The target is a hemerythrin domain-containing protein from Comamonadaceae.

Target sequence: MGFTDKFKVQHNEILAVAKELTQQIGAKAEPATLRKLLSNLAGKLSFHLAMEDDALYPRLIDGKDAKAKEMARRFKDEMGGLGGVFTAYNAKWQLSAIKADPAGFAEESQAVFSALKKRIQRENTELYPLAETTTA

Starting minibinder sequence: SELEEEREEMLNELFDMFEEKFEKALDEVADDPEVTPEQWKKLMRFLPALRKVYRRVKKEAEEALEEEEQ

In silico complex, binder last:
Amino acid sequence: MGFTDKFKVQHNEILAVAKELTQQIGAKAEPATLRKLLSNLAGKLSFHLAMEDDALYPRLIDGKDAKAKEMARRFKDEMGGLGGVFTAYNAKWQLSAIKADPAGFAEESQAVFSALKKRIQRENTELYPLAETTTA
Amino acid sequence: SELEEEREEMLNELFDMFEEKFEKALDEVADDPEVTPEQWKKLMRFLPALRKVYRRVKKEAEEALEEEEQ
């Protein structure tokens, strides 16, 4: 099994919750249902990002491969804002806010999920392959 | 090396255990659509606590590997 397989499993779980939330928003599901899904998504993402910081990035940054180290630093800098964006998004869209402005929630969710998918795609296609080649 | 593989497997098992503990706590919080900022903050403090333990175990495992290579 590759070193990054666990992180890819987390990606699939995160994307599955984001997909379910997107579908429920489109179906105009009850705000309580949407808020529960958002809490689940925010928590899973928070854990994932924390473990990348502790288990993935140090392996590349503290390693001996200069190209891998530089790419990891650049990637972390470019993608490091997602955690903060999601924290603000989660804090903003409490149950009462979703009830008051479901269209705004739908619009902001689309933008946030687009950014999430883009980061996951880059992790899967750029960062994780690099981590696999430098840890063996 | 076989020692490095054993270290990696131990860290993966710790990762799995922490993920399970966090997700249990998350499930309880996420089941309430009226989760308060205080409840959310309490859940989020669980992450630094888990990270501290993970980093300590990782450091101790690395030190043990270095001693065996002498």

All structures and binding outcomes here come from computation, not from measurement.

## Variant 1

Put simply, changing Met17 to Phe, Ala30 to Leu and Leu65 to Val is predicted to make the binder stick far less tightly than the starting design, which remains the incumbent. The variant cannot be placed reliably on the target. Of the original residues, only Ala30 in helix 1 makes steady contact, against target Ser39 and Asn40. That makes its edit the likeliest cause, though this variant cannot separate the three.

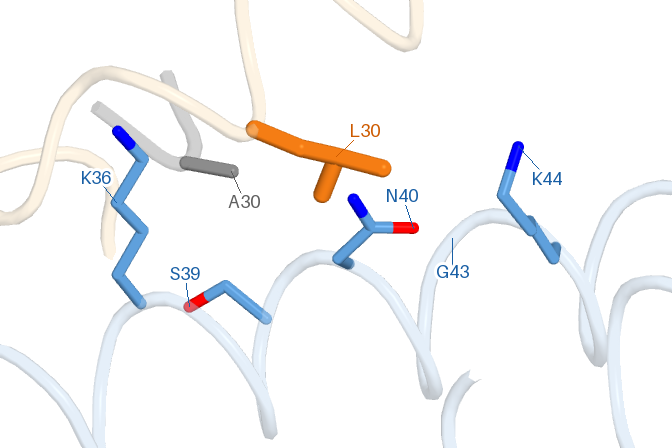
Ala30 to Leu near target Ser39, Asn40 and Gly43, with the old side chain gray, the new one orange and target residues blue. Each close-up shows one of several predicted models, with close polar atoms joined by dashes; the discussion ignores those that don't recur across predictions.

## Variant 2

Following Ala30 to Leu alone, the binder is expected to bind far less tightly than the incumbent. Again no dependable binding mode emerges, so this edit is enough to do the damage. Alanine's methyl group rests against target Ser39 and Asn40, and the branched, nonpolar leucine probably fits that polar surface poorly. Ala30 stays.

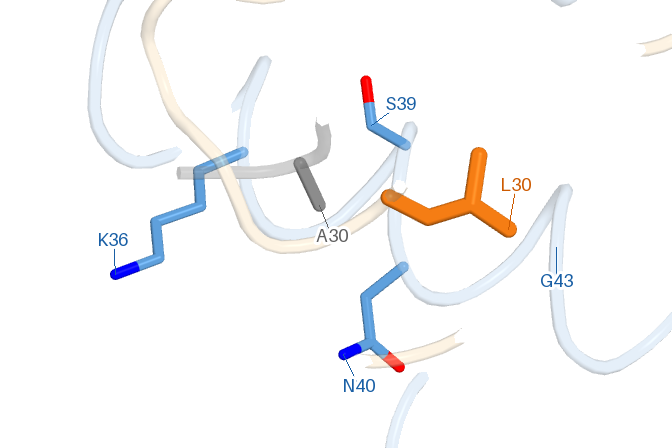
Ala30 to Leu beside target Lys36, Ser39, Asn40 and Gly43.

## Variant 3

As a variant of the incumbent, the design with Glu8 to Leu, Phe18 to Tyr and Trp40 to Tyr is a much weaker predicted binder and is dropped. Its position on the target is uncertain, leaving only the old contacts as clues. Leucine cannot reproduce Glu8's salt bridge to target Arg59. Tyrosine adds a hydroxyl where Phe18 meets target Phe47, and offers a smaller ring where Trp40, in helix 2, covers target Ser39, Ala42, Gly43 and Asn90. Any of these could contribute.

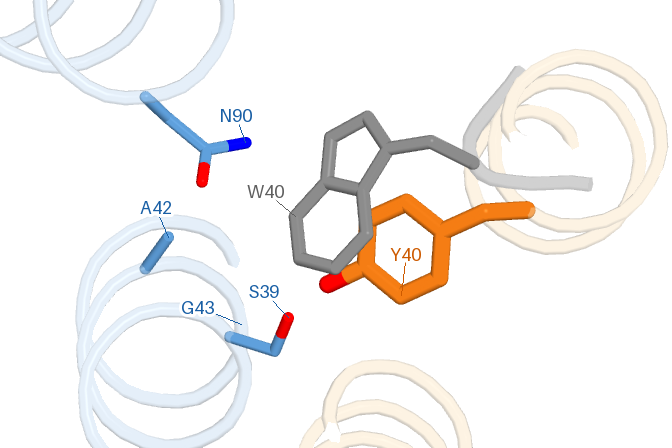
Trp40 to Tyr, overlaid on the earlier design's pose, with target Ser39, Ala42, Gly43 and Asn90.

## Variant 4

With Phe22 to Ile assessed, the modelled binder underperforms the incumbent by a wide margin. Phe22, in helix 1, lies against target Gly43 and Phe47, whereas the isoleucine version finds no convincing placement. Glycine leaves room for a flat ring to approach the target backbone, and a shorter, branched side chain probably cannot fill that space. Phe22 stays.

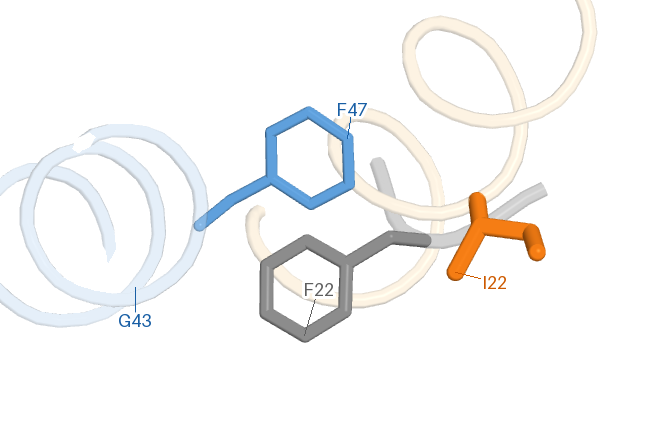
Phe22 to Ile, overlaid on the earlier design's pose, with target Gly43 and Phe47.

## Variant 5

Provided Asn12 to Ser, Phe15 to Gln and Lys58 to Arg are present, the binder's hold is predicted to tighten. In helix 1, Ser12 hydrogen-bonds to target Lys6, which asparagine only grazed. Gln15 keeps contact with that lysine but gives up phenylalanine's packing against target Phe7, Gln10, Phe47 and Met51. Binder Tyr54 also leaves target Met51.

In helix 2, where lysine hardly reached the target, Arg58 hydrogen-bonds to the backbone of target Asp54 and leans on target Pro58. The new polar contacts may outweigh the lost packing, though no single edit can be credited. All three carry forward in the new incumbent.

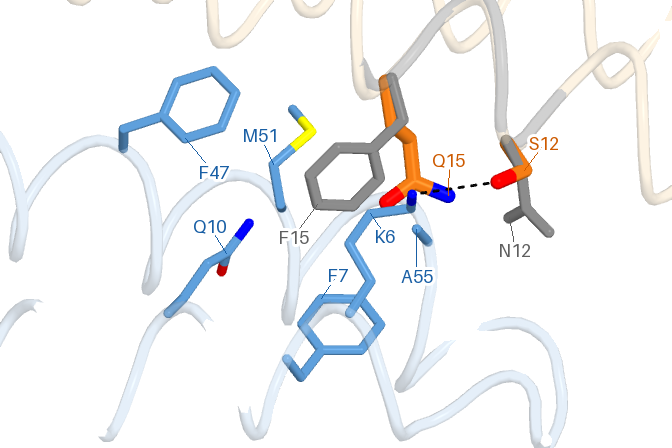
Phe15 to Gln and Asn12 to Ser near target Lys6, Phe7, Gln10, Phe47 and Met51.

## Variant 6

Put simply, Glu23 to Asp, Leu47 to Tyr and Tyr54 to Phe make the modelled binder stick much less tightly. The shorter Asp23 loses the salt bridge to target Lys44. Tyr47 meets target Ala50 instead of Ser46 and Phe47, and Phe54 trades target Asp54 for Met51. Binder Arg55 also loses its salt bridge to target Asp54. New packing by binder Met44 and Leu50 apparently cannot compensate, and the edits are dropped.

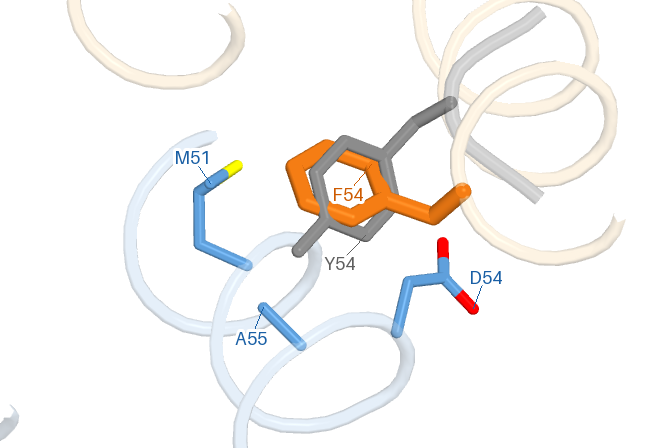
Tyr54 to Phe beside target Met51, Asp54 and Ala55.

## Variant 7

Following Phe18 to Ile, Trp40 to His and Arg51 to Lys, predicted binding is far weaker. Ile18 still touches target Phe47, and Lys51 moves the salt bridge from target Asp54 to Asp53. His40 only brushes target Arg35 and Asn90, giving up tryptophan's broad coverage around target Gly43. That loss is a plausible cause, but it is not isolated. The incumbent stands.

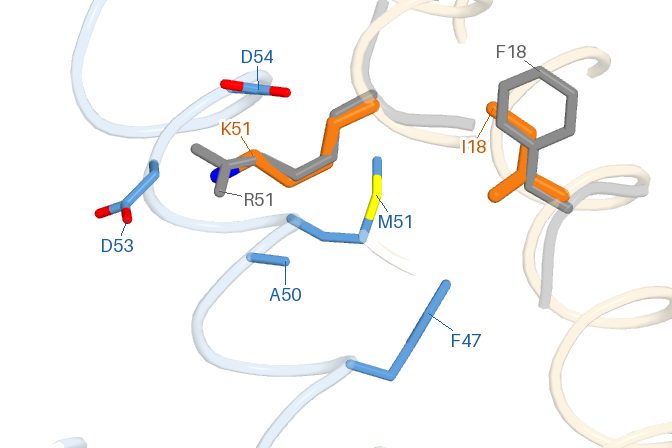
Arg51 to Lys and Phe18 to Ile with target Phe47, Ala50, Asp53 and Asp54.

## Variant 8

As a variant of the incumbent, the design with Glu8 to Arg, Pro33 to Ser and Arg51 to Ala is computed to be a much weaker binder. The charge reversal removes the salt bridge to target Arg59, and Ala51 touches target Asp54 without pairing with its charge. In the binder's loop, Ser33 keeps target Ala32 but loses Arg35 and Lys36. Binder Ser12 also loses its hydrogen bond. These scattered losses probably add up, and none of the edits is kept.

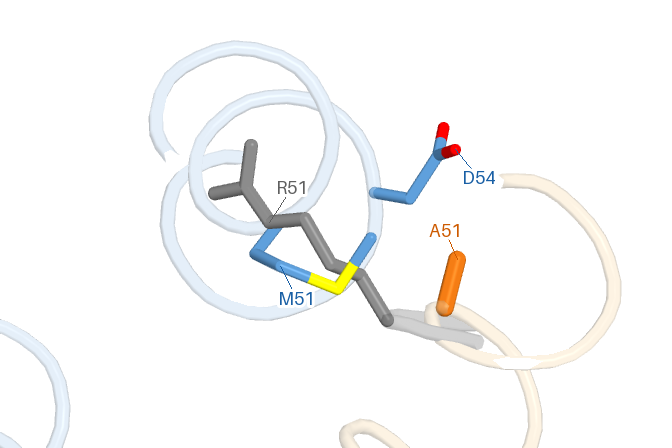
Arg51 to Ala near target Met51 and Asp54, with the old binder overlaid on the new pose.

## Variant 9

With Phe18 to Leu assessed, the binder is predicted to outperform the incumbent. Leucine rests against target Phe47, as phenylalanine did. The gains come elsewhere, with binder Pro37 reaching target Gln94 and binder Leu47 reaching target Ala50. A smaller hydrophobic side chain may let the binder settle more favorably. Leu18 joins the incumbent.

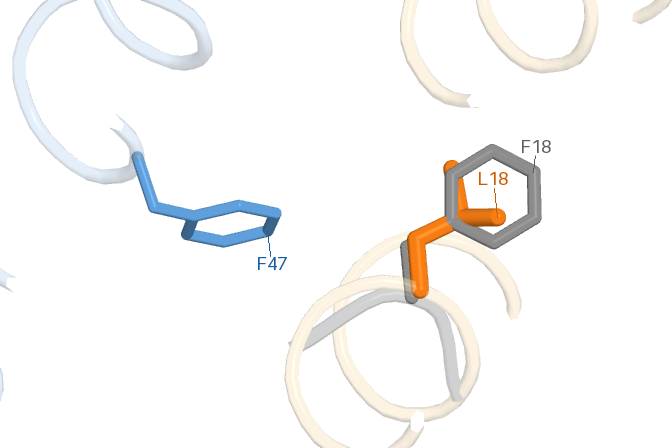
Phe18 to Leu beside target Phe47.

## Variant 10

Provided Phe22 to Val is present, the binder's hold is expected to loosen sharply. Valine keeps target Phe47 but no longer reaches Gly43. Along helix 1, Gln15, Glu23 and Leu26 lose their interactions with target Lys6, Lys44 and Asn40, respectively. As with isoleucine, a short branched residue seems unable to seat this helix the way the ring does. Phe22 stays.

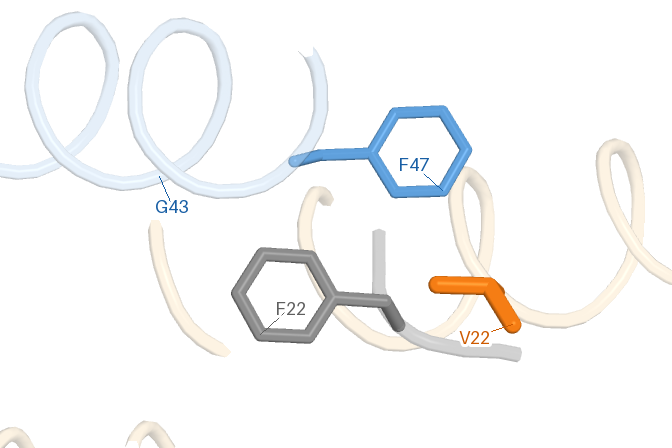
Phe22 to Val beside target Gly43 and Phe47.

## Variant 11

Put simply, Glu5 to Arg, Arg7 to Ala and Glu9 to Arg leave the modelled binder sticking about as before. These positions early in helix 1 have no lasting target contact before or after, which probably explains why the charge changes are tolerated. The edits are not carried forward.

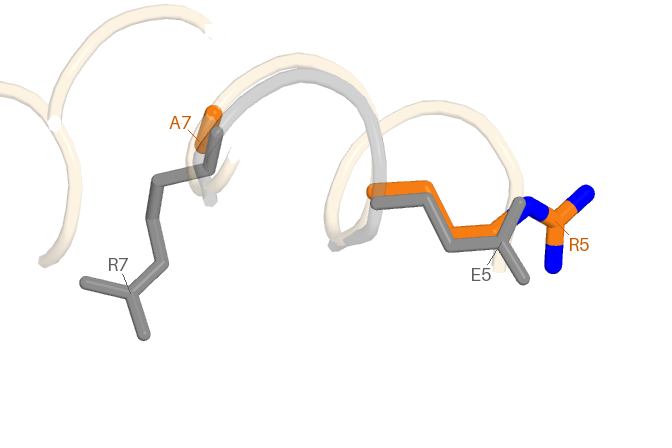
Arg7 to Ala and Glu5 to Arg, with no target residue close enough to draw.

## Variant 12

Following Glu4 to Ala, the binder is expected to bind about as tightly as the incumbent. Neither side chain engages the target, consistent with this tip of helix 1 contributing little to the interface. The incumbent keeps Glu4.

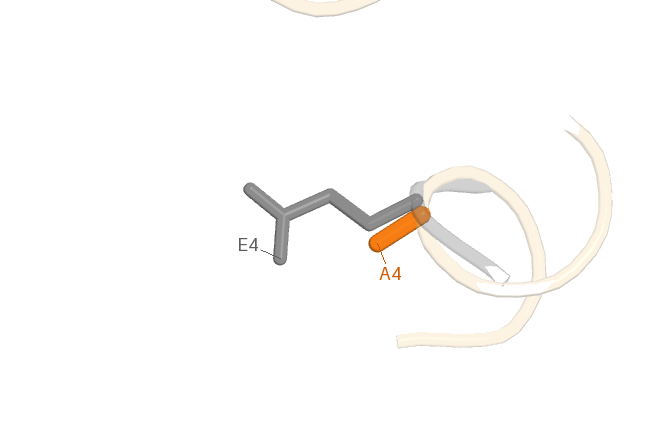
Glu4 to Ala, with no target residue within drawing range.

## Variant 13

As a variant of the incumbent, the design with Glu20 to Arg, Pro48 to Ala and Glu69 to Asp is a stronger predicted binder. None of these positions holds a target contact before or after, although binder Met44 now rests against target Ser46. The contacts therefore explain little. Proline interrupts helical hydrogen bonding, so replacing it may regularize helix 2, but that edit is not tested alone. All three enter the incumbent.

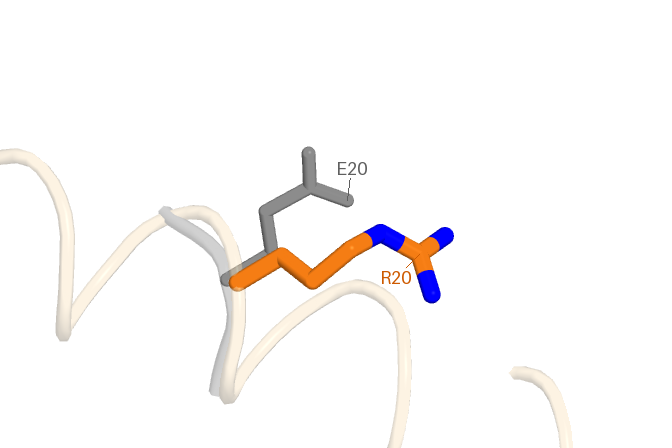
Glu20 to Arg, with no target residue near enough to show.

## Variant 14

With Pro33 to Gly assessed, the modelled binder underperforms the incumbent. Proline nestles against target Ala32, Arg35 and Lys36, which glycine only skims. Binder Ala30 also loses target Ser39 and Asn40, and binder Trp40 loses target Ser39. The ring probably supplies both packing surface and a stiff loop that positions its neighbors. Pro33 stays.

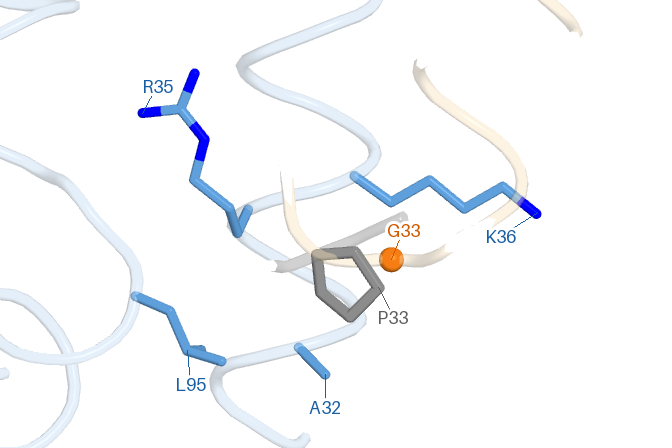
Pro33 to Gly near target Ala32, Arg35, Lys36 and Leu95.

## Variant 15

Provided Leu18 to Trp, Glu34 to Lys and Arg55 to Trp are present, the predicted hold loosens greatly. No trustworthy bound arrangement remains. In the incumbent, Leu18 meets target Phe47, Glu34 in the loop meets target Leu95, and Arg55 forms a salt bridge with target Asp54. Crowding by the tryptophans or loss of that charge pair could be responsible. The edits are dropped.

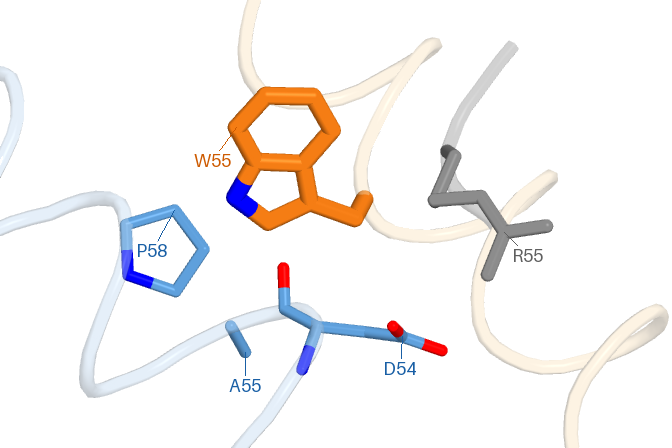
Arg55 to Trp near target Asp54, Ala55 and Pro58.

## Variant 16

Put simply, Leu18 to Ile is predicted to leave the binder sticking much as before. Isoleucine preserves the contact with target Phe47. Binder Gln15 loses a contact it has by now acquired with target Met51, and binder Glu34 leaves target Leu95, at no evident cost. Either medium-sized aliphatic residue seems to suit position 18, which suggests that the other edits drove variant 7's decline. The incumbent keeps Leu18.

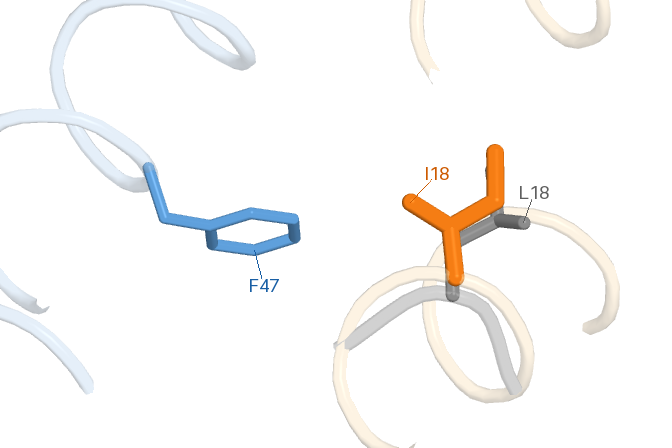
Leu18 to Ile beside target Phe47.

## Variant 17

Following Ala30 to Phe, Trp40 to Asn and Arg55 to Tyr, the binder is expected to bind less tightly. Phe30 keeps target Ser39 but not target Asn40. The binder's new Asn40 only grazes target Asn90, and Tyr55 loses the salt bridge to target Asp54. The lost packing and charge pairing probably both matter. A bound arrangement survives with phenylalanine at position 30, so size alone may not explain leucine's effect there. The incumbent stands.

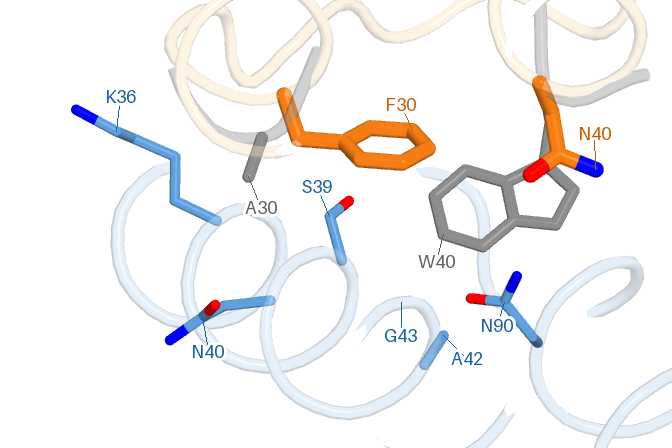
Ala30 to Phe and Trp40 to Asn near target Ser39, Asn40, Ala42, Gly43 and Asn90.

## Variant 18

As a variant of the incumbent, the design with Phe22 to Met, Pro33 to Met and Trp40 to Arg is a far weaker predicted binder. Met22 retains target Phe47 but loses Gly43, while Met33 and Arg40 find no stable partner. The binder shifts, and its Glu23 loses the salt bridge to target Lys44. Replacing these rings with flexible chains probably removes much of the shape match. The edits are dropped.

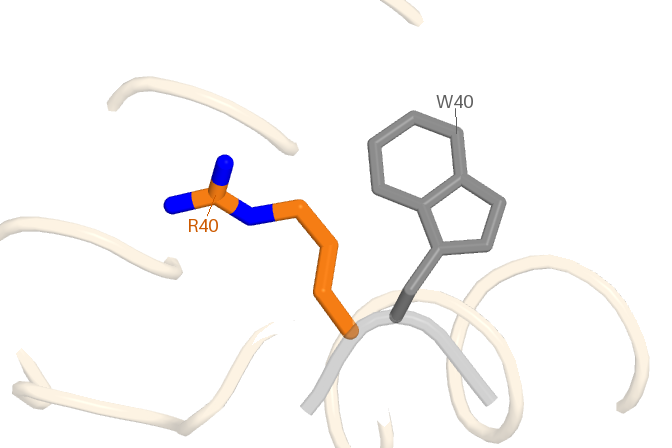
Trp40 to Arg, with the old binder overlaid on the new pose and no target residue close enough to draw.

## The resulting design

The best design is variant 13, which is predicted to bind far better than the start. It carries Asn12 to Ser, Phe15 to Gln, Phe18 to Leu, Glu20 to Arg, Pro48 to Ala, Lys58 to Arg and Glu69 to Asp.

Final sequence: SELEEEREEMLSELQDMLERKFEKALDEVADDPEVTPEQWKKLMRFLAALRKVYRRVRKEAEEALEEEDQ

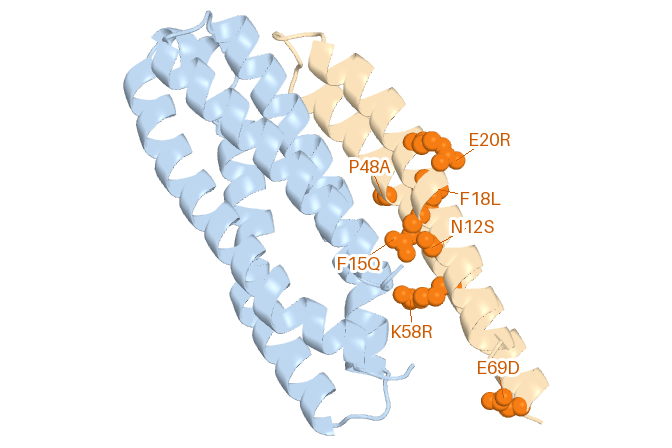
The whole final complex, with the target pale blue, the binder pale orange and side chains that differ from the start as orange spheres.

The predictions favor a binder that covers the target helix from Ser39 to Phe47 with closely fitted nonpolar side chains. On the binder, the clearest preferences are phenylalanine at 22 over target Gly43 and Phe47, leucine or isoleucine at 18, alanine at 30 and proline at 33. Binder Leu26, Trp40, Met44 and Leu47 complete this surface. Every variant replacing Trp40 fares worse, though always alongside other edits.

Around that core, the predictions favor complementary polar groups, on evidence from contacts and combined edits. Binder Glu8, Asp16 and Glu23 pair with target Arg59, Lys6 and Lys44, respectively, and binder Ser12 and Gln15 also meet target Lys6. Binder Arg51 and Arg55 pair with the side chain of target Asp54, while binder Arg58 bonds to its backbone.

The edits to avoid in the binder are short branched residues at 22, leucine at 30, glycine at 33 and, less certainly, bulky aromatics at 18 or changes that break the salt bridges. Keeping proline out of position 48 may help, whereas the edits tried at positions 4, 5, 7 and 9 make little predicted difference.